Engineer: The target is a DUF3717 domain-containing protein from Burkholderiaceae: MNTGTILSIDQLERAINIWRARQPSVEGDPILCREARVLAEPYALMILSRETQIDAAHLSDTQRAAFDGAFSR

The starting binder is this nanobody: EVQVVESGGGLVQPGGSLRLSCAASGFTSGFGYVSIGWYRQAPGNQHERVAIIFDSGKTHYPDSVKGRFTISRDNAKNTGYLQMNSLKSEDTAVYYCAAHDIADLGGAYWGQGTQVTVSS

Where do they meet?

Analyst: On a mostly helical surface. Numbering runs sequentially along each chain, without an antibody scheme. The target's Tyr43, Ala44, Leu45, Ile47 and Leu48 form a largely hydrophobic patch, with charged Arg37 and Glu41 nearby. The binder's CDR2 lies by Glu41, its CDR3 crosses the patch toward Ile16, and its framework meets Leu48, Ser49 and Arg50. All structures and binding effects here are predicted rather than measured. Each variant is built on the best design so far, the incumbent, and compared with it.

Engineer: How does S35K with I102Y fare?

Analyst: The calculation strongly disfavors it. Ser35 in CDR1 originally grazes the target's Ala44 and Leu48, while Ile102 in CDR3 rests against Arg37. A long, charged lysine may suit that nonpolar spot poorly, but the variant has no reliable pose, and the larger tyrosine could also be responsible.

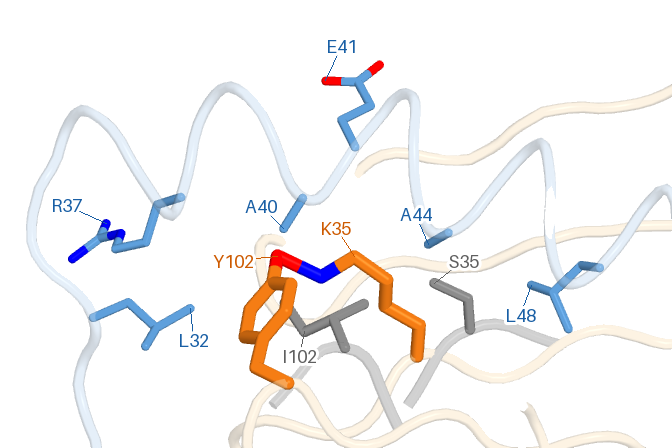
S35K and I102Y, with old side chains gray, new ones orange, and target residues including Arg37, Ala44 and Leu48 blue. In every panel, a dashed line is a polar contact in that particular model; the description keeps to bonds found in a majority of the models.

Engineer: What about I36Y, D55Y and L105Y?

Analyst: Also strongly disfavored. In the incumbent, CDR1's Ile36 brushes target Leu48, and CDR2's Asp55 forms a salt bridge with Arg37. CDR3's Leu105 sits against target Glu13, Ile16 and Tyr43, its backbone hydrogen-bonded to Tyr43. The tyrosines add bulk and remove a charge, but their placement is uncertain.

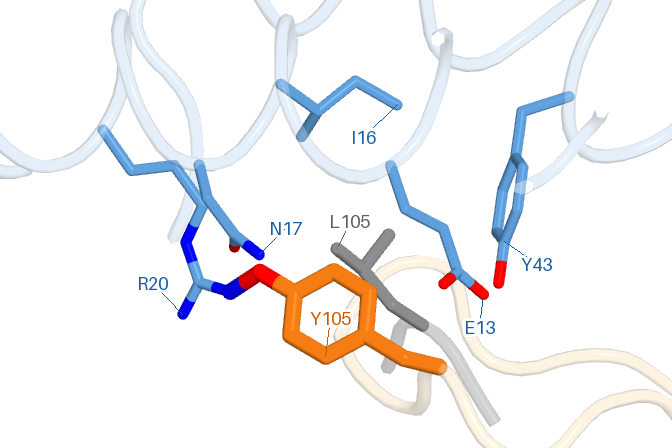
L105Y beside target Glu13, Ile16 and Tyr43.

Engineer: And S35L, D55I and H100L?

Analyst: The calculation disfavors that set. His100 in CDR3 normally lies across the target's Tyr43, Ala44, Ile47 and Leu48. This variant gives up that ring and the Asp55 charge while enlarging position 35. No dependable pose emerges, so I can only infer that added hydrophobicity does not make up for altered shape and charge.

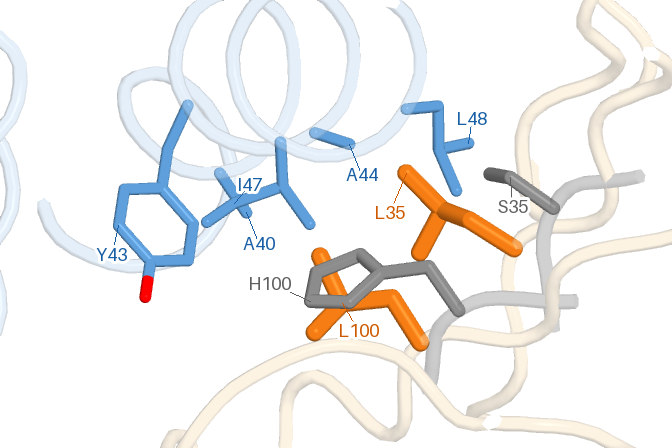
H100L and S35L with target Tyr43, Ala44, Ile47 and Leu48.

Engineer: What does L105Y do alone?

Analyst: It is disfavored, though less than when combined with I36Y and D55Y. Its new contacts are unresolved. Leucine's branched aliphatic side chain probably fits beside target Ile16 and Tyr43 better than a long, rigid phenol.

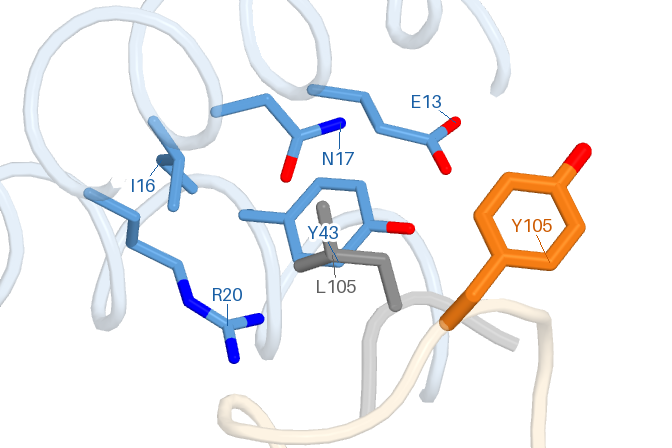
L105Y near target Ile16, Arg20 and Tyr43.

Engineer: And L105H?

Analyst: Disfavored by the calculation too, with no trustworthy pose. Histidine is smaller than tyrosine, so excess size is unlikely to be the whole explanation. Both replace leucine with a flat, more polar group, which may match the surface around target Ile16 poorly.

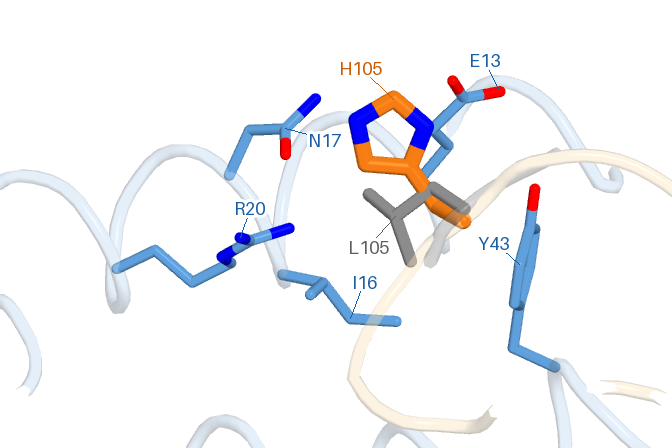
L105H with target Glu13, Ile16 and Tyr43.

Engineer: What happens with S35T?

Analyst: The calculation is indifferent, so the incumbent stays. Threonine's extra methyl turns a glancing contact with target Ala44 and Leu48 into packing. Meanwhile, binder Phe54 loses target Leu45, and binder Ile102 loses Arg37. The local gain and those losses may cancel.

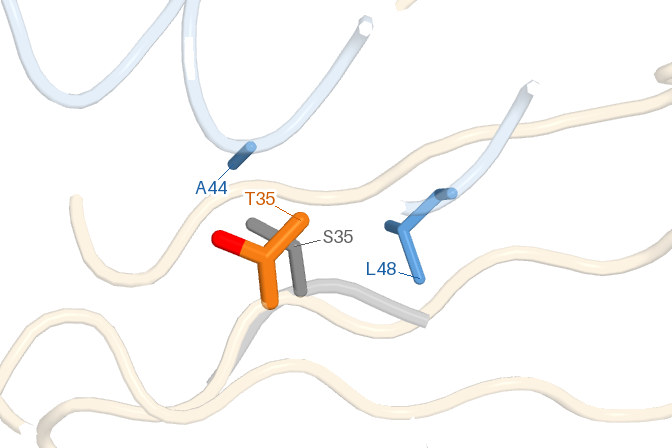
S35T beside target Ala44 and Leu48.

Engineer: How about G32S?

Analyst: It comes out about even and is not kept. Neither glycine nor serine at this CDR1 position holds a contact with the target. Framework Tyr39 gains packing against target Arg50, without evident benefit.

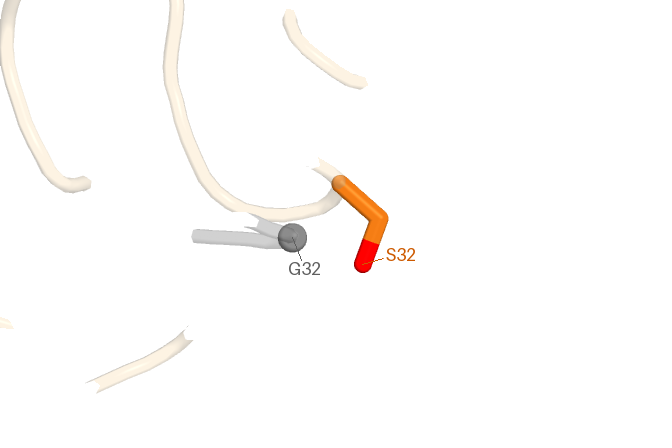
G32S, with no target residue near enough to draw.

Engineer: What of H100M, A103D and A108I?

Analyst: These CDR3 replacements are disfavored. Beforehand, His100 covers the hydrophobic patch, Ala103 skims target Arg20 and Leu32, and Ala108 just reaches Ile47 and Leu48. Aspartate could in principle pair with Arg20, but no credible pose supports that. Trading the histidine ring for flexible methionine is one possible cost.

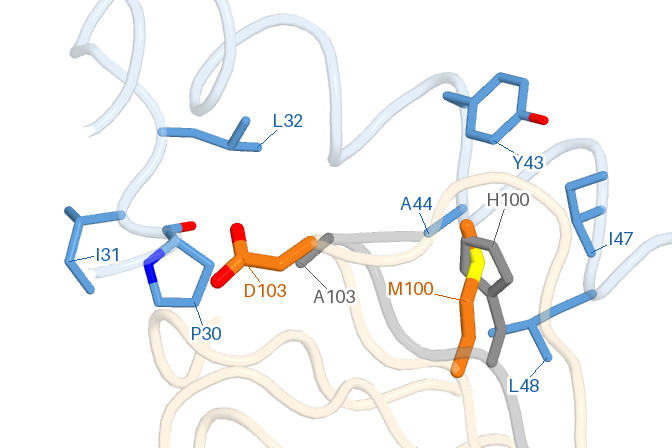
H100M and A103D with target Leu32, Tyr43, Ala44 and Leu48.

Engineer: How do S35Q, S56K and L105F fare?

Analyst: The calculation disfavors them. Ser56 in CDR2 lies at the edge of target Glu41, where lysine might offer a complementary charge. However, the variant also lengthens position 35 and puts another ring at 105. Its arrangement on the target is unclear, and the effects cannot be separated.

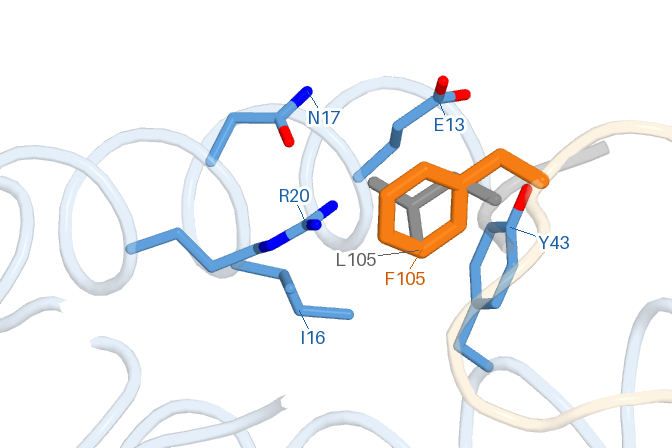
L105F near target Glu13, Ile16 and Tyr43.

Engineer: And S35G by itself?

Analyst: Disfavored, with no well-defined pose. Serine's faint contacts with target Ala44 and Leu48 hardly explain that. Glycine removes the side chain and frees the backbone, so serine may help maintain the binder's local shape.

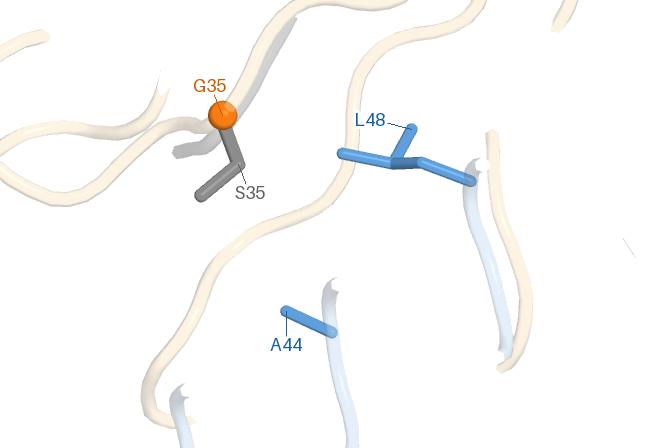
S35G opposite target Ala44 and Leu48.

Engineer: What about I36F, I52Y and L105N?

Analyst: That variant is heavily disfavored and cannot be placed reliably. In the incumbent, CDR2's Ile52 presses against target Leu48, which binder Ile36 only brushes. Aromatics could crowd that region, while asparagine at 105 offers less nonpolar surface to target Ile16 and Tyr43. Any of these could contribute.

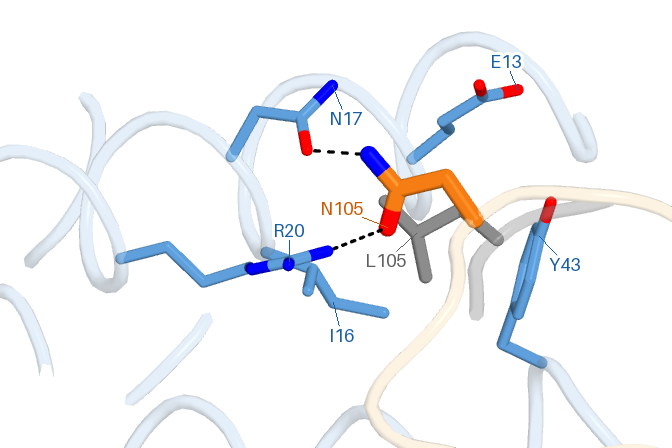
L105N beside target Ile16, Asn17 and Tyr43.

Engineer: And S35W?

Analyst: The calculation disfavors it, leaving the starting design as incumbent. The tryptophan's contacts are uncertain, but the space facing target Ala44 and Leu48 may be too tight for it. With glycine disfavored and threonine neutral, position 35 appears to suit a small side chain.

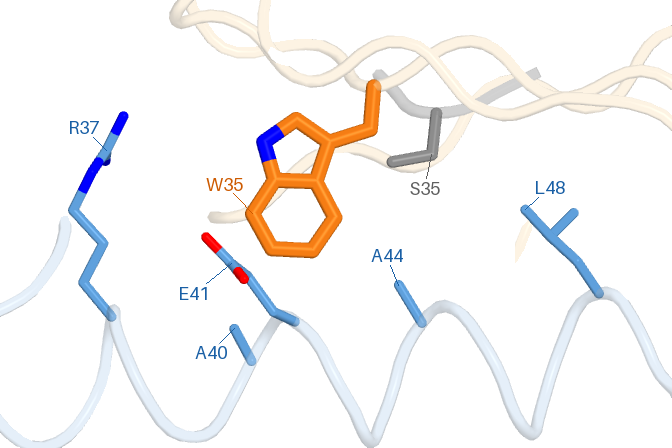
S35W with target Glu41, Ala44 and Leu48.

Engineer: How does F54L with K58R do?

Analyst: It is favored by the calculation and becomes the incumbent. In CDR2, Leu54 keeps phenylalanine's contacts with target Glu41, Ala44 and Leu45. Arg58 retains lysine's salt bridge to Glu41, though not its packing. Binder Ile52 gains contact with target Ser49, but framework Tyr39 and Arg49 lose their hydrogen bonds to that serine, and binder Ile102 leaves Arg37. Leucine may fit the helix better, or arginine may pair better with the carboxylate. The contacts alone do not explain the gain.

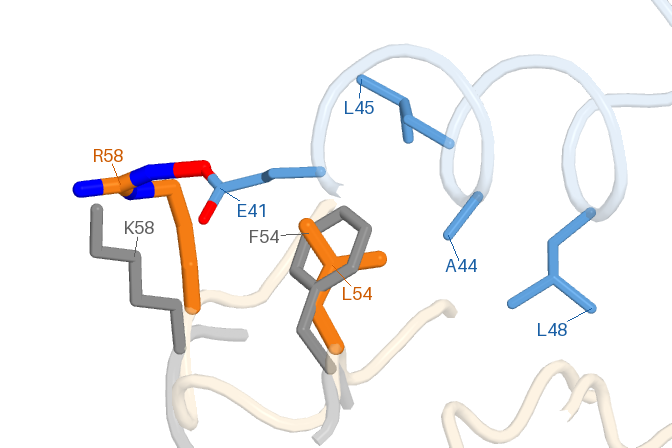
F54L and K58R against target Glu41, Ala44 and Leu45.

Engineer: From there, what about L54Q, H100I and L105I?

Analyst: They are disfavored. Gln54 hydrogen-bonds to the backbone of target Glu41 and still meets Leu45, but loses the packing against Glu41 and Ala44. Ile100 keeps target Ala44, Ile47 and Leu48 while losing Tyr43. Ile105 preserves leucine's packing but drops the backbone hydrogen bond to Tyr43. A looser modelled hold on that tyrosine is a plausible cost, though no replacement is isolated.

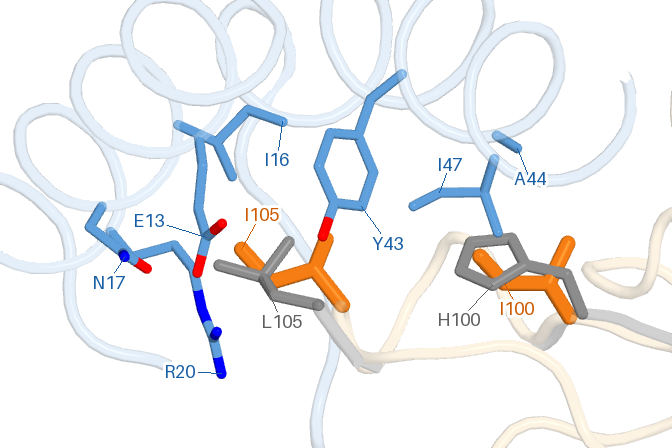
L105I and H100I with target Ile16, Tyr43, Ala44 and Ile47.

Engineer: And S35F, H60M and D104I?

Analyst: The calculation strongly disfavors them and yields no convincing pose. CDR2's His60 rests on target Leu45 in the incumbent, and CDR3's Asp104 grazes Tyr43. Phenylalanine may crowd position 35, as inferred for tryptophan, but losing the histidine ring or the aspartate charge could matter too.

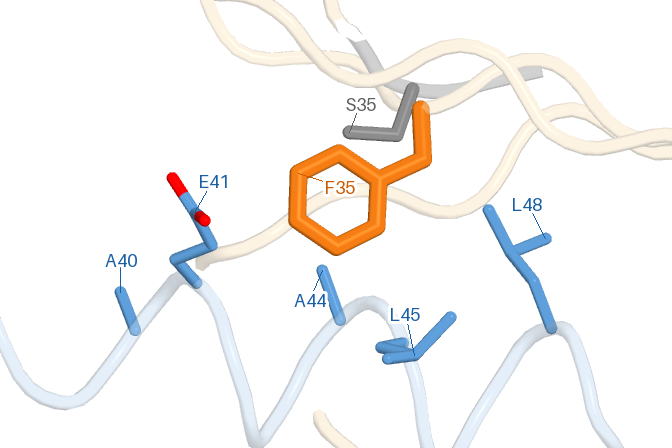
S35F, with the variant overlaid on the earlier design's pose, near target Ala44, Leu45 and Leu48.

Engineer: What does D55F do?

Analyst: It is favored and carried forward. Asp55 pairs with target Arg37 in the starting design, but has no persistent contact in the incumbent. Phenylalanine now lies against target Ala40 and Glu41, and binder Ile102 gains Leu32. The ring probably helps by covering alanine's methyl and the nonpolar part of glutamate. The earlier tyrosine and isoleucine at 55 come with other replacements and a salt bridge still to lose, so they are not equivalent tests.

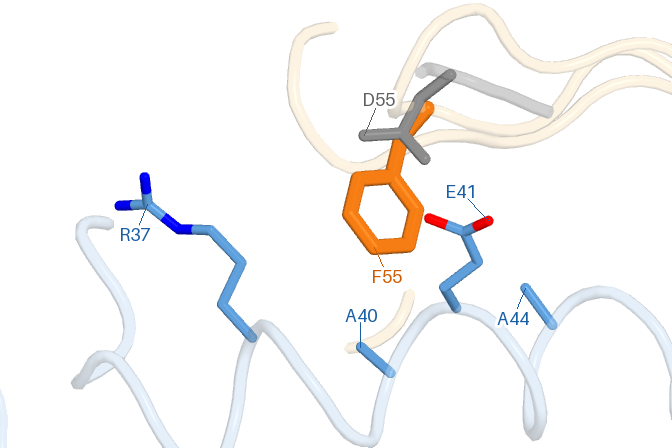
D55F beside target Arg37, Ala40 and Glu41.

Engineer: How about Y33G, I36L and G107P?

Analyst: Strongly disfavored, with the pose unresolved. Binder Tyr33 in CDR1 only skims target Pro30, Ile31 and Arg37. Likewise, binder Ile36 grazes Leu48, and CDR3's Gly107 grazes Ile47. Such light contacts do not explain the drop. Loop shape might, since glycine adds flexibility and proline forbids many conformations open to glycine.

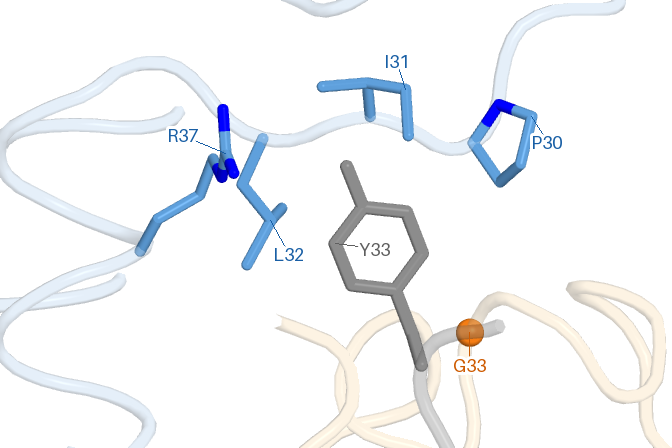
Y33G near target Pro30, Ile31 and Arg37.

Engineer: And Y33N, S56T and A108P?

Analyst: The calculation favors this variant, making it the incumbent. Asn33 retains just a light touch on target Ile31. Thr56 keeps the hydrogen bond that serine has by now with Glu41 and adds packing there. Pro108 settles against target Ile47 and Leu48, which alanine scarcely reaches. The backbone of binder Ala103 gains a hydrogen bond to target Arg20, and the backbone bond to Tyr43 passes from binder Leu105 to Gly106. Proline may both fill space and steady CDR3, but the credit belongs to the set.

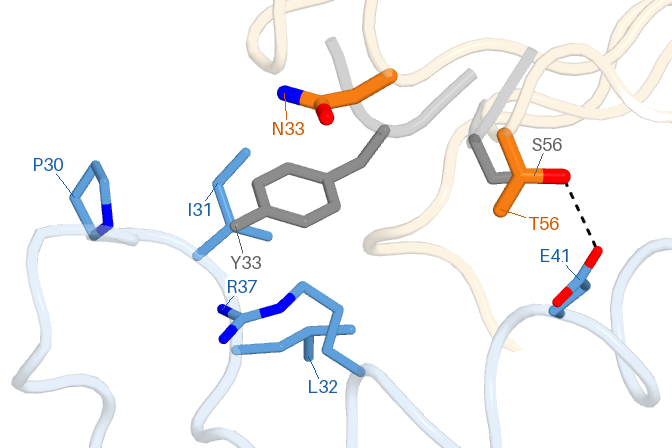
Y33N and S56T with target Ile31, Arg37 and Glu41.

Engineer: Which design is best overall?

Analyst: The one carrying Y33N, F54L, D55F, S56T, K58R and A108P. The calculation strongly favors it over the start, with moderate confidence in its predicted interface.

Its sequence is: EVQVVESGGGLVQPGGSLRLSCAASGFTSGFGNVSIGWYRQAPGNQHERVAIILFTGRTHYPDSVKGRFTISRDNAKNTGYLQMNSLKSEDTAVYYCAAHDIADLGGPYWGQGTQVTVSS

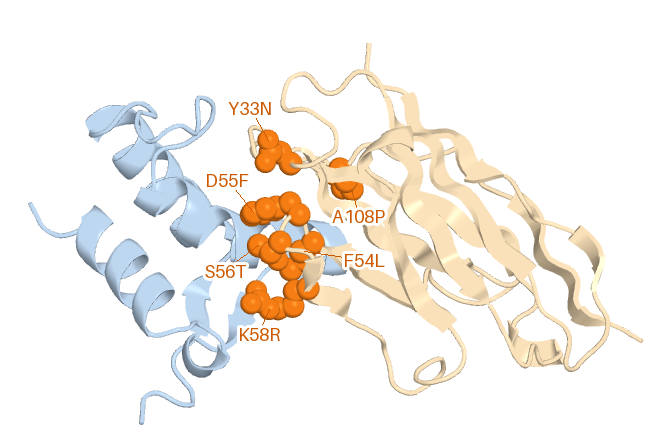
The final complex, with the target pale blue, the binder pale orange, and side chains that differ from the start as orange spheres.

Engineer: So what does this target want from a binder?

Analyst: The predictions favor closely fitted coverage of its hydrophobic helix. In the best design, binder Ile52, Leu54 and His60 gather around target Leu45, while Phe55 and Ile102 cover Ala40. Binder His100 and Pro108 meet target Ile47 and Leu48, and aliphatic Leu105 sits against Ile16 and Tyr43.

Polar groups surround that packing. Target Glu41 takes a positive charge from binder position 58 and a hydrogen bond from a small hydroxyl-bearing residue at 56. The CDR3 backbone bonds to target Arg20 and Tyr43, while framework Tyr39, Arg49 and His47 bond to target Leu48, Ser49 and Arg50, respectively.

Single replacements give the clearest guidance: the predictions favor phenylalanine at 55 alongside Leu54 and Arg58, serine or threonine over glycine or tryptophan at 35, and leucine over polar rings at 105. They also lean against replacing Ile36 or His100, or putting proline at 107, although that evidence comes only from combined replacements.